# Designing a minibinder against D,D-heptose 1,7-bisphosphate phosphatase

The target is a D,D-heptose 1,7-bisphosphate phosphatase from Actinomycetota. Its site for the binder combines helical surface with neighbouring loops and mixes arginines with nonpolar residues. All structures and outcomes here are computer predictions, untested at the bench.

Target sequence: MTGRPAVLLDRDGTLTEPRHHPSRPDDLILRPGVGEPLRSLNALGVALVVVTNQSGMARGLFGRTQLDAMHQRLTELLTGQGVILAGILDCPHHPDGVVPELSVVCACRKPAPGMLLRAARQHGLDLRSSWMVGDFDSDVEAGRRAGCRTALVRADTAEGHGPPPAGPPEFRAASTERVLSHILGWYRAGERP

Starting binder: MTEEEIYEAIRKMLRDYADVLAEFDDDEELRDLLRKVVYGRSGGDFSDEEFDRAFDRAREDMR

This is the structural model for those sequences.
């Protein structure tokens, strides 16, 4: 079963400027330079899917209505750049949360790969020819566990957060624009597994 | 990867990601997904036949 290639993307610190638990649509600001490479990936037929840990829900900081409003805002910001997302998946869980039904261990919270696996089913993706892009070590590990190629947005001098991944990212750069440009070049060269 | 290593990887995924993988009603969809995941992790150093035998064993053992 041949699937479609995808770039799976974290939201906070990857597509949008980092904020501590953003809770309103206006808290979302796109990082510089992401529009052009994302448009070019769209033009190649590469699906763009957001996969984001949103433990703010388990922590009682916002609810589903607010999170869905933020997803809608992100879609609008990207559409304004000519970019079409195939979908947005979120994980509202955290084992140490305060909302009982969300304070669980789950298969979807990165570094677990559940959102990436679900995206592959929902959108017909070939994870083998897909990339997971994020700014946390948990993003790299989720990508690795899902069989994706991995890219990390992080300056060389910045330390990782949380447990390190079992292996290094395939590519690393300080800006999302550079990571996306690398991936775009990879697809244009026809380098696929 | 050896067939036994593939089998163990499949069993671990079926156990650890049960909630997500339970959404697959069609064993062929699940087989195709897990083949690609294991292929991506390993660089594709096994045959489809080795994978299929390991998958069938893992599904039977976890019924």
């Amino acid at each position: 079963m041949t699937g479609r290639p995808a770039v799976l993307l974290d939201r906070d610190g990857t597509l949008t400027e980092p904020r501590h638990h953003p809770s309103r649509p206006d808290d979302l600001i796109l990082r510089p330079g992401v529009g052009e490479p994302l448009r070019s990936l769209n033009a190649l037929g590469v699906a763009l899917v957001v996969v984001t840990n949103q433990s703010g829900m388990a922590r009682g900081l916002f609810g589903r209505t607010q999170l869905d409003a933020m997803h809608q805002r992100l879609t609008e910001l990207l559409t304004g750049q000519g970019v079409i997302l195939a979908g947005i998946l979120d994980c509202p869980h955290h084992p140490d949360g305060v909302v009982p039904e969300l304070s669980v261990v789950c298969a979807c919270r990165k570094p677990a790969p559940g959102m990436l696996l679900r995206a592959a089913r929902q959108h017909g993706l070939d994870l083998r020819s897909s990339w997971m892009v994020g700014d946390f070590d948990s993003d790299v590990e989720a990508g690795r566990r899902a069989g994706c190629r991995t890219a990390l947005v992080r300056a060389d001098t910045a330390e990782g957060h949380g447990p390190p991944p079992a292996g290094p990212p395939e590519f690393r750069a300080a800006s999302t624009e550079r990571v996306l440009s690398h991936i775009l070049g990879w697809y244009r060269a026809g380098e696929r597994p | 990867m050896t067939e036994e290593e593939i089998y163990e990887a499949i069993r671990k995924m079926l156990r650890d990601y049960a909630d997500v993988l339970a959404e697959f009603d069609d064993d062929e969809e699940l087989r195709d997904l897990l083949r690609k995941v294991v292929y991506g992790r390993s660089g594709g150093d096994f045959s489809d036949e080795e994978f299929d035998r390991a998958f069938d064993r893992a599904r039977e053992d976890m019924r």

Mutations always refer to the 63-residue binder, and residues numbered above 100 always belong to the target. Each design is made from, and compared with, the current lead, initially the starting binder.

## Design 1: R41H

What happens when histidine replaces arginine 41 in helix 2?

Result: The design ranks lower. R41 lies against target R145 and hydrogen-bonds to its backbone. Histidine bonds to the backbones of both R144 and R145 but loses the packing, a trade that apparently does not pay.

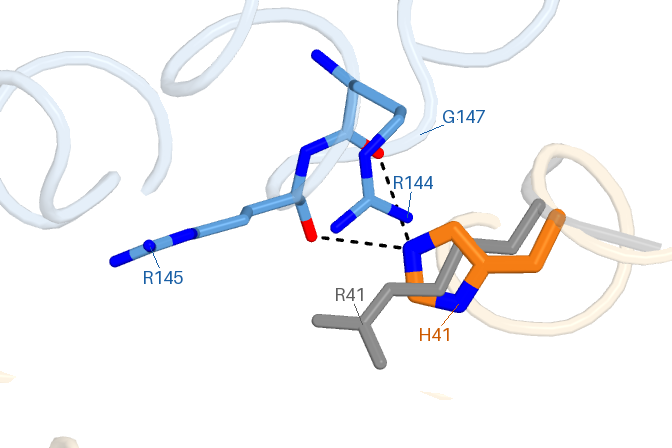
R41H near target R144 and R145, with the old side chain gray, the new one orange and target residues blue. These views use one predicted model apiece and draw its polar contacts as dashes; only those that persist from model to model count as bonds in the text.

## Design 2: K36I

How does isoleucine fare at position 36 of helix 2?

Result: Computed binding drops sharply. K36 rests against target D126, whereas the mutant cannot be placed reliably. A branched hydrocarbon probably suits this charged loop poorly.

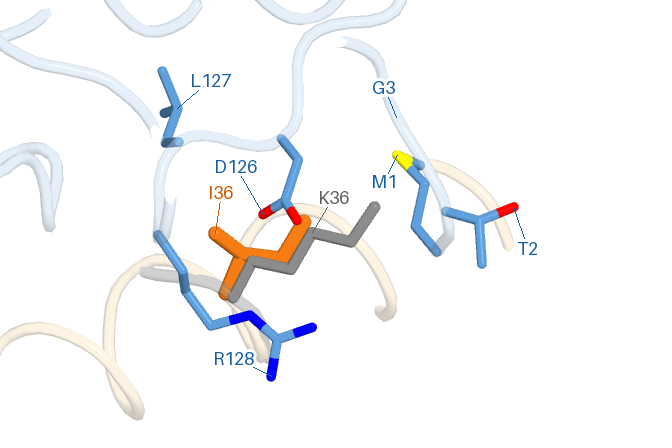
K36I beside target D126, L127 and R128.

## Design 3: Y17N and K36I

What if K36I is paired with asparagine at position 17 of helix 1?

Result: The pair ranks far lower. Y17 had covered target A107, P113 and L117, and the binder now has no dependable placement. K36I does this alone, so the effect of Y17N is unknown.

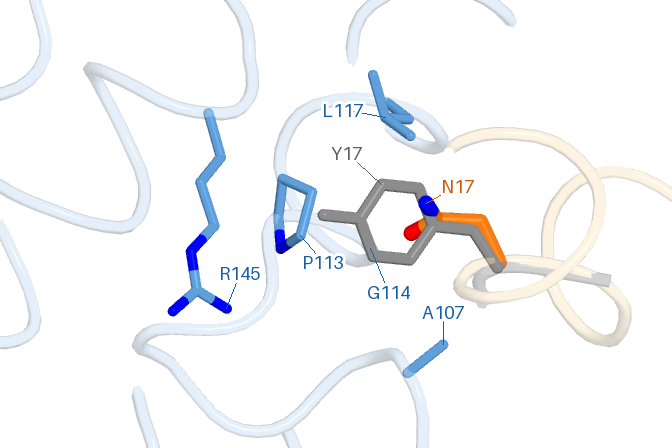
Y17N, overlaid on the earlier design's pose, near target A107, P113 and L117.

## Design 4: D19E and K36N

What do glutamate at 19, in helix 1, and asparagine at 36 do together?

Result: They are predicted to boost binding, and this becomes the current lead. D19 had no stable partner; the longer E19 reaches target C106 and A107 and hydrogen-bonds to the A107 backbone, while Y17 loses A107. K36 only leaned on D126, but N36 hydrogen-bonds to it and to the L127 and R128 backbones. Either mutation, or both, could be responsible.

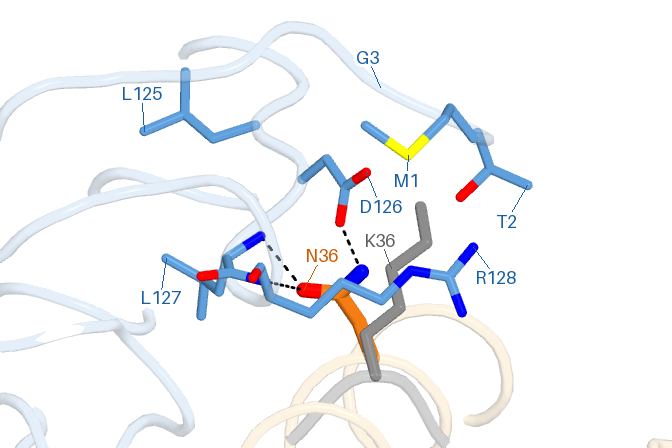
K36N beside target D126, L127 and R128.

## Design 5: R41Q

What does glutamine do at position 41?

Result: Computed binding goes up, and Q41 is carried forward. Arginine's packing against target R145 gives way to a hydrogen bond with that residue's backbone. Binder M13 and V20 gain contact with L117, though N36 loses L127. Removing a positive charge near target arginines may help, but the mostly neutral histidine ranks lower, so glutamine's flexibility probably matters too.

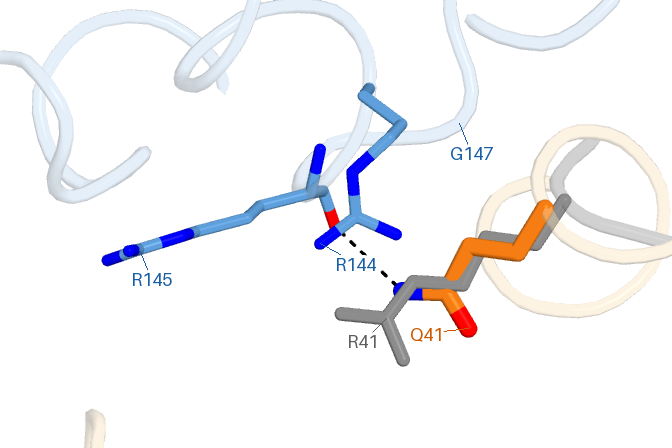
R41Q near target R144, R145 and G147.

## Design 6: L21E

What follows from placing glutamate at position 21 of helix 1?

Result: The mutation is predicted to be strongly deleterious. L21 only grazes target L117, yet the mutant's placement becomes uncertain. The leucine may support the binder's fold, or a charge may be unwelcome beside this nonpolar patch.

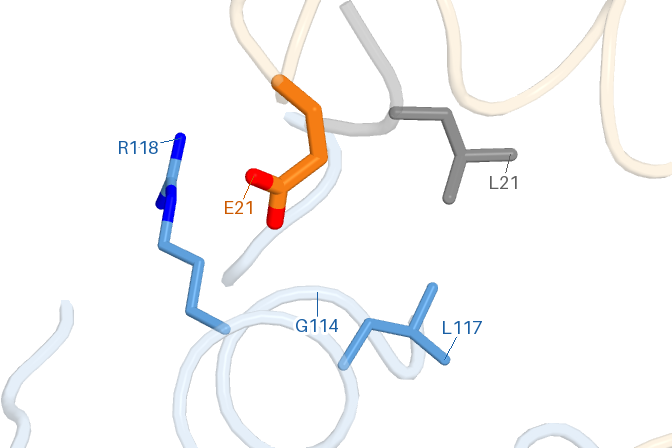
L21E, overlaid on the earlier design's pose, near target G114, L117 and R118.

## Design 7: F24H and E29D

How do histidine at loop position 24 and aspartate at 29, in helix 2, fare?

Result: The design ranks much lower. Like F24, H24 lies against target R121, and it adds a hydrogen bond. However, D29 loses the salt bridge E29 makes with R121, presumably for lack of reach, and E19 loses A107. The two mutations' effects cannot be separated.

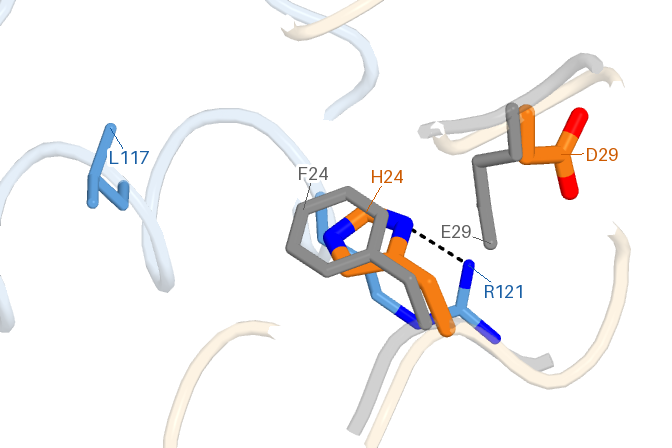
F24H and E29D near target L117 and R121.

## Design 8: D16T

What is the effect of threonine at position 16 of helix 1?

Result: Computed binding goes down steeply. D16 just brushes target A107, T16 has no lasting contact, and binder M13 loses L117. These small changes do not explain so large a drop.

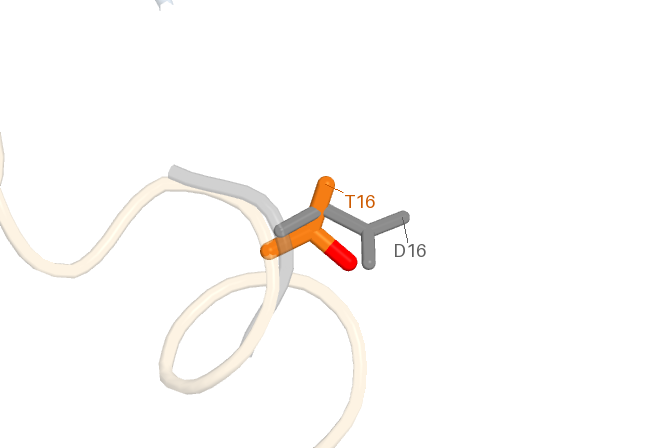
D16T, with no target residue close enough to be drawn.

## Design 9: V20I and V37S

What if valine 20 in helix 1 becomes isoleucine and valine 37 in helix 2 becomes serine?

Result: The pair is predicted to diminish binding greatly. I20 keeps valine's contacts with target G114, L117 and R118. Position 37 swaps packing on A146 for a hydrogen bond to the R145 backbone, while M13 loses L117 and E19 loses A107. Lost nonpolar contact is a plausible cause, though neither mutation is tested alone.

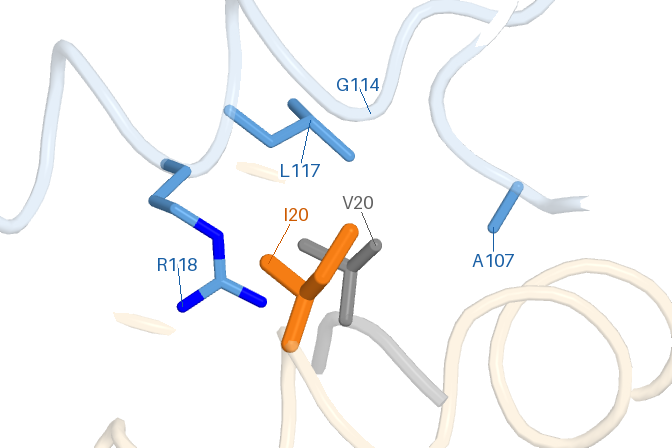
V20I among target A107, G114, L117 and R118.

## Design 10: N36Q and Y39W

What do glutamine at 36 and tryptophan at 39 do in helix 2?

Result: This design ranks higher and takes over as the current lead. Position 36 switches its hydrogen bond from target D126 to the L127 backbone and stays against R128. W39 keeps tyrosine's contact with R128, an arrangement that suits a broad aromatic ring, but gives up P193. Binder Y17 gains A112 and a hydrogen bond to R145, while M13 loses L117. The benefit cannot be assigned to either mutation.

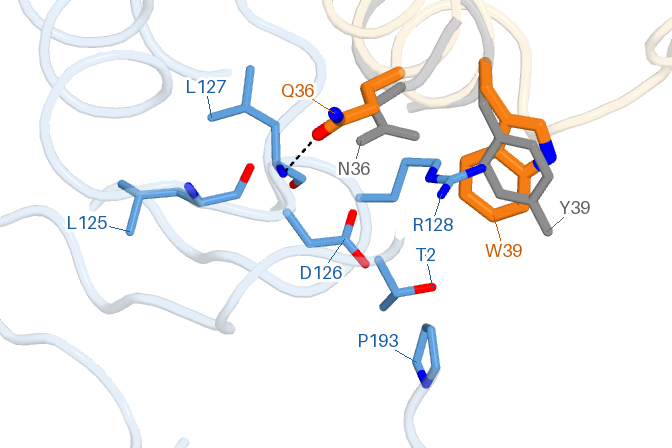
N36Q and Y39W near target D126, L127, R128 and P193.

## Design 11: E23R

What does reversing the charge at position 23 of helix 1 do?

Result: Predicted binding falls markedly. E23 forms a salt bridge with target R118, whereas R23 retains only the backbone hydrogen bond to R121. Binder Y17 and V20 also lose contacts. Repulsion from the two target arginines is a likely cause.

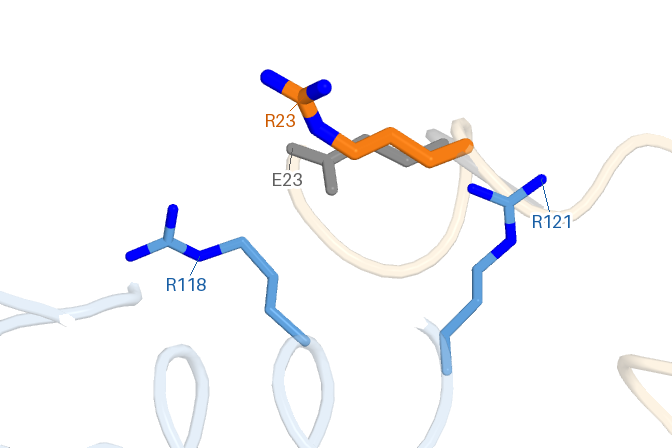
E23R beside target R118 and R121.

## Design 12: E19F and G40Q

How does the binder respond to phenylalanine at 19 and glutamine at 40, in helix 2?

Result: It ranks far lower. E19 had rested on target C106 and A107, and G40 had skimmed G147; now the model cannot place the binder with confidence. Either larger side chain might crowd the interface.

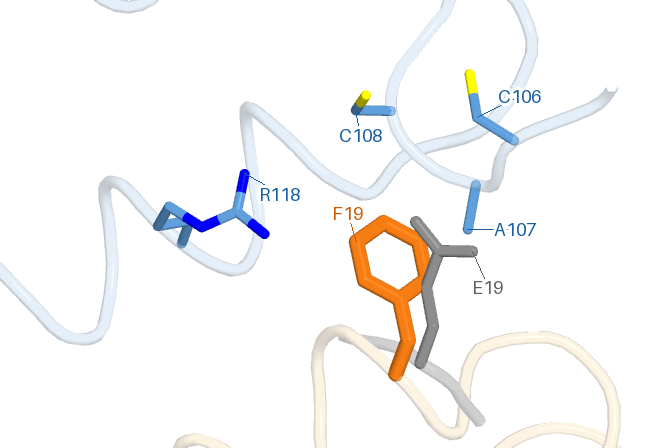
E19F near target C106, A107 and R118.

## Design 13: Y17I and V20I

What happens with isoleucine at both 17 and 20?

Result: The combination is predicted to be deleterious. Y17 spans target A107, A112 and P113 and hydrogen-bonds to R145, whereas I17, lacking the ring and hydroxyl, meets only L117. I20 keeps A107 and G114 but loses L117 and R118. New contacts from binder M13 and F24 apparently do not compensate, and either mutation may contribute.

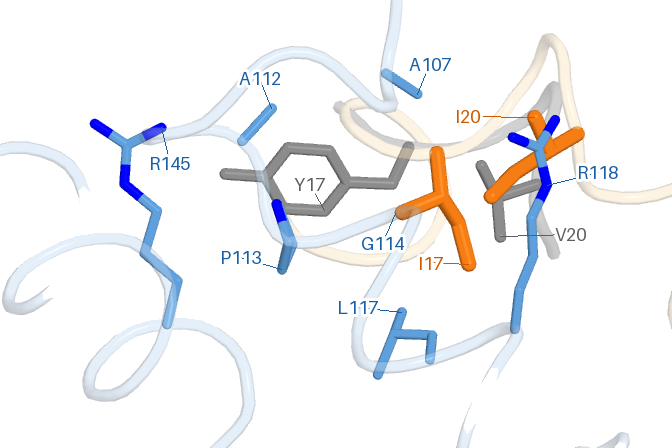
Y17I and V20I near target A107, P113, L117 and R145.

## Design 14: M13Q and E19V

What about glutamine at 13 and valine at 19, both in helix 1?

Result: Computed binding goes down substantially. M13 lightly touches target L117 and R145, and Q13 only R145. V19 loses glutamate's contacts with C106 and A107, and Y17 loses A107, A112 and its R145 hydrogen bond. Valine may be too short, but M13Q could also matter.

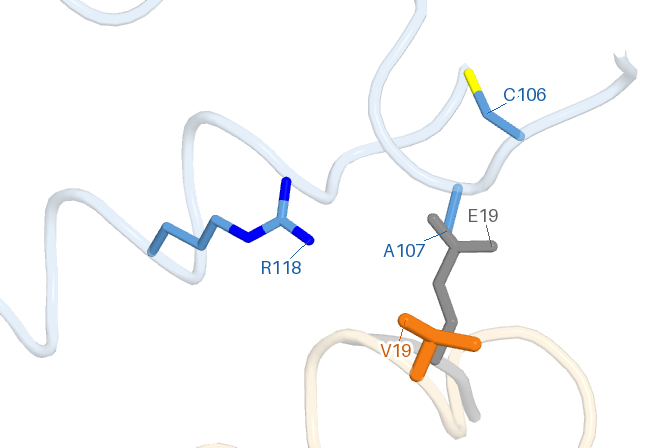
E19V near target C106, A107 and R118.

## Design 15: E19R and V37Y

How do arginine at 19 and tyrosine at 37 fare?

Result: The design ranks well below the current lead. E19 had met target C106 and A107, and V37 had met A146, but the mutant has no trustworthy pose. Charge reversal near target arginines, crowding at A146, or both could explain it.

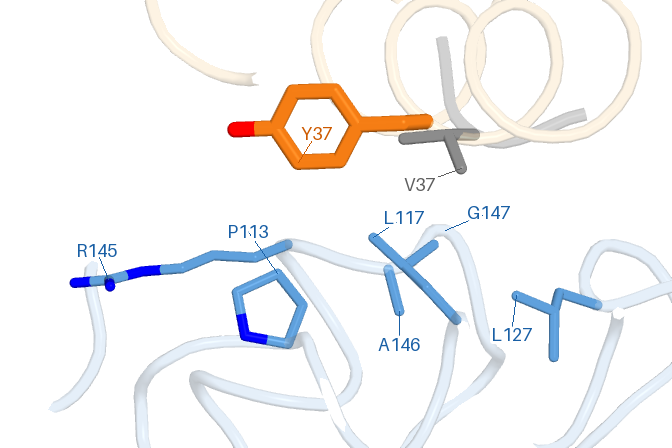
V37Y near target L117, R145 and A146.

## Design 16: V20A

What does alanine do at position 20?

Result: It is predicted to diminish binding. V20 nestles among target A107, G114, L117 and R118, while alanine only grazes the first two, and Y17 loses A107. The smaller side chain probably leaves this patch underfilled.

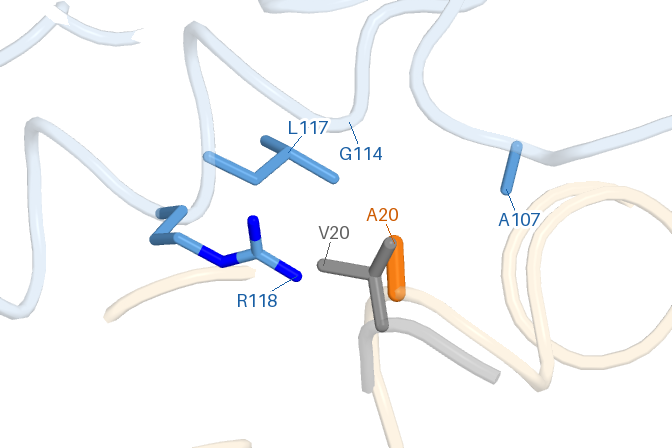
V20A among target A107, G114, L117 and R118.

## The overall best design

Design 10 is the best overall. It carries D19E, K36Q, Y39W and R41Q, ranks far above the starting binder and has a confidently predicted interface.

Final sequence: MTEEEIYEAIRKMLRDYAEVLAEFDDDEELRDLLRQVVWGQSGGDFSDEEFDRAFDRAREDMR

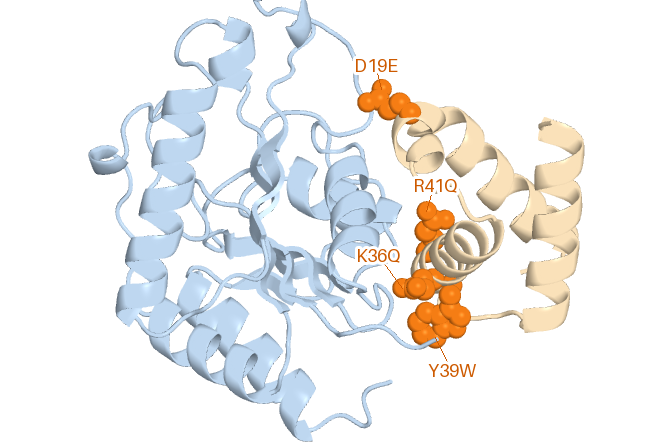
The final complex, with the target pale blue, the binder pale orange and the side chains that differ from the start as orange spheres.

## What this target wants from a binder

The predictions favor a nonpolar centre, with binder Y17 over target A107, A112 and P113, V20 at G114 and L117, L33 on L117 and V37 on A146. Around it, they favor glutamates at 23 and 29 to pair with target R118 and R121, and aromatic residues at 24 and 39 against R121 and R128. Flexible polar side chains suit the edges: E19 at the C106–A107 loop, and Q36 and Q41 bonding to the L127 and R145 backbones. Much of this rests on modelled contacts or paired mutations.

Single mutations argue against arginine at 23, isoleucine at 36, alanine at 20, histidine at 41, glutamate at 21 and threonine at 16. Paired ones suggest caution about shortening E29 or replacing Y17, E19 or V37. Even residues with little target contact can matter, and an extra hydrogen bond does not guarantee better predicted binding.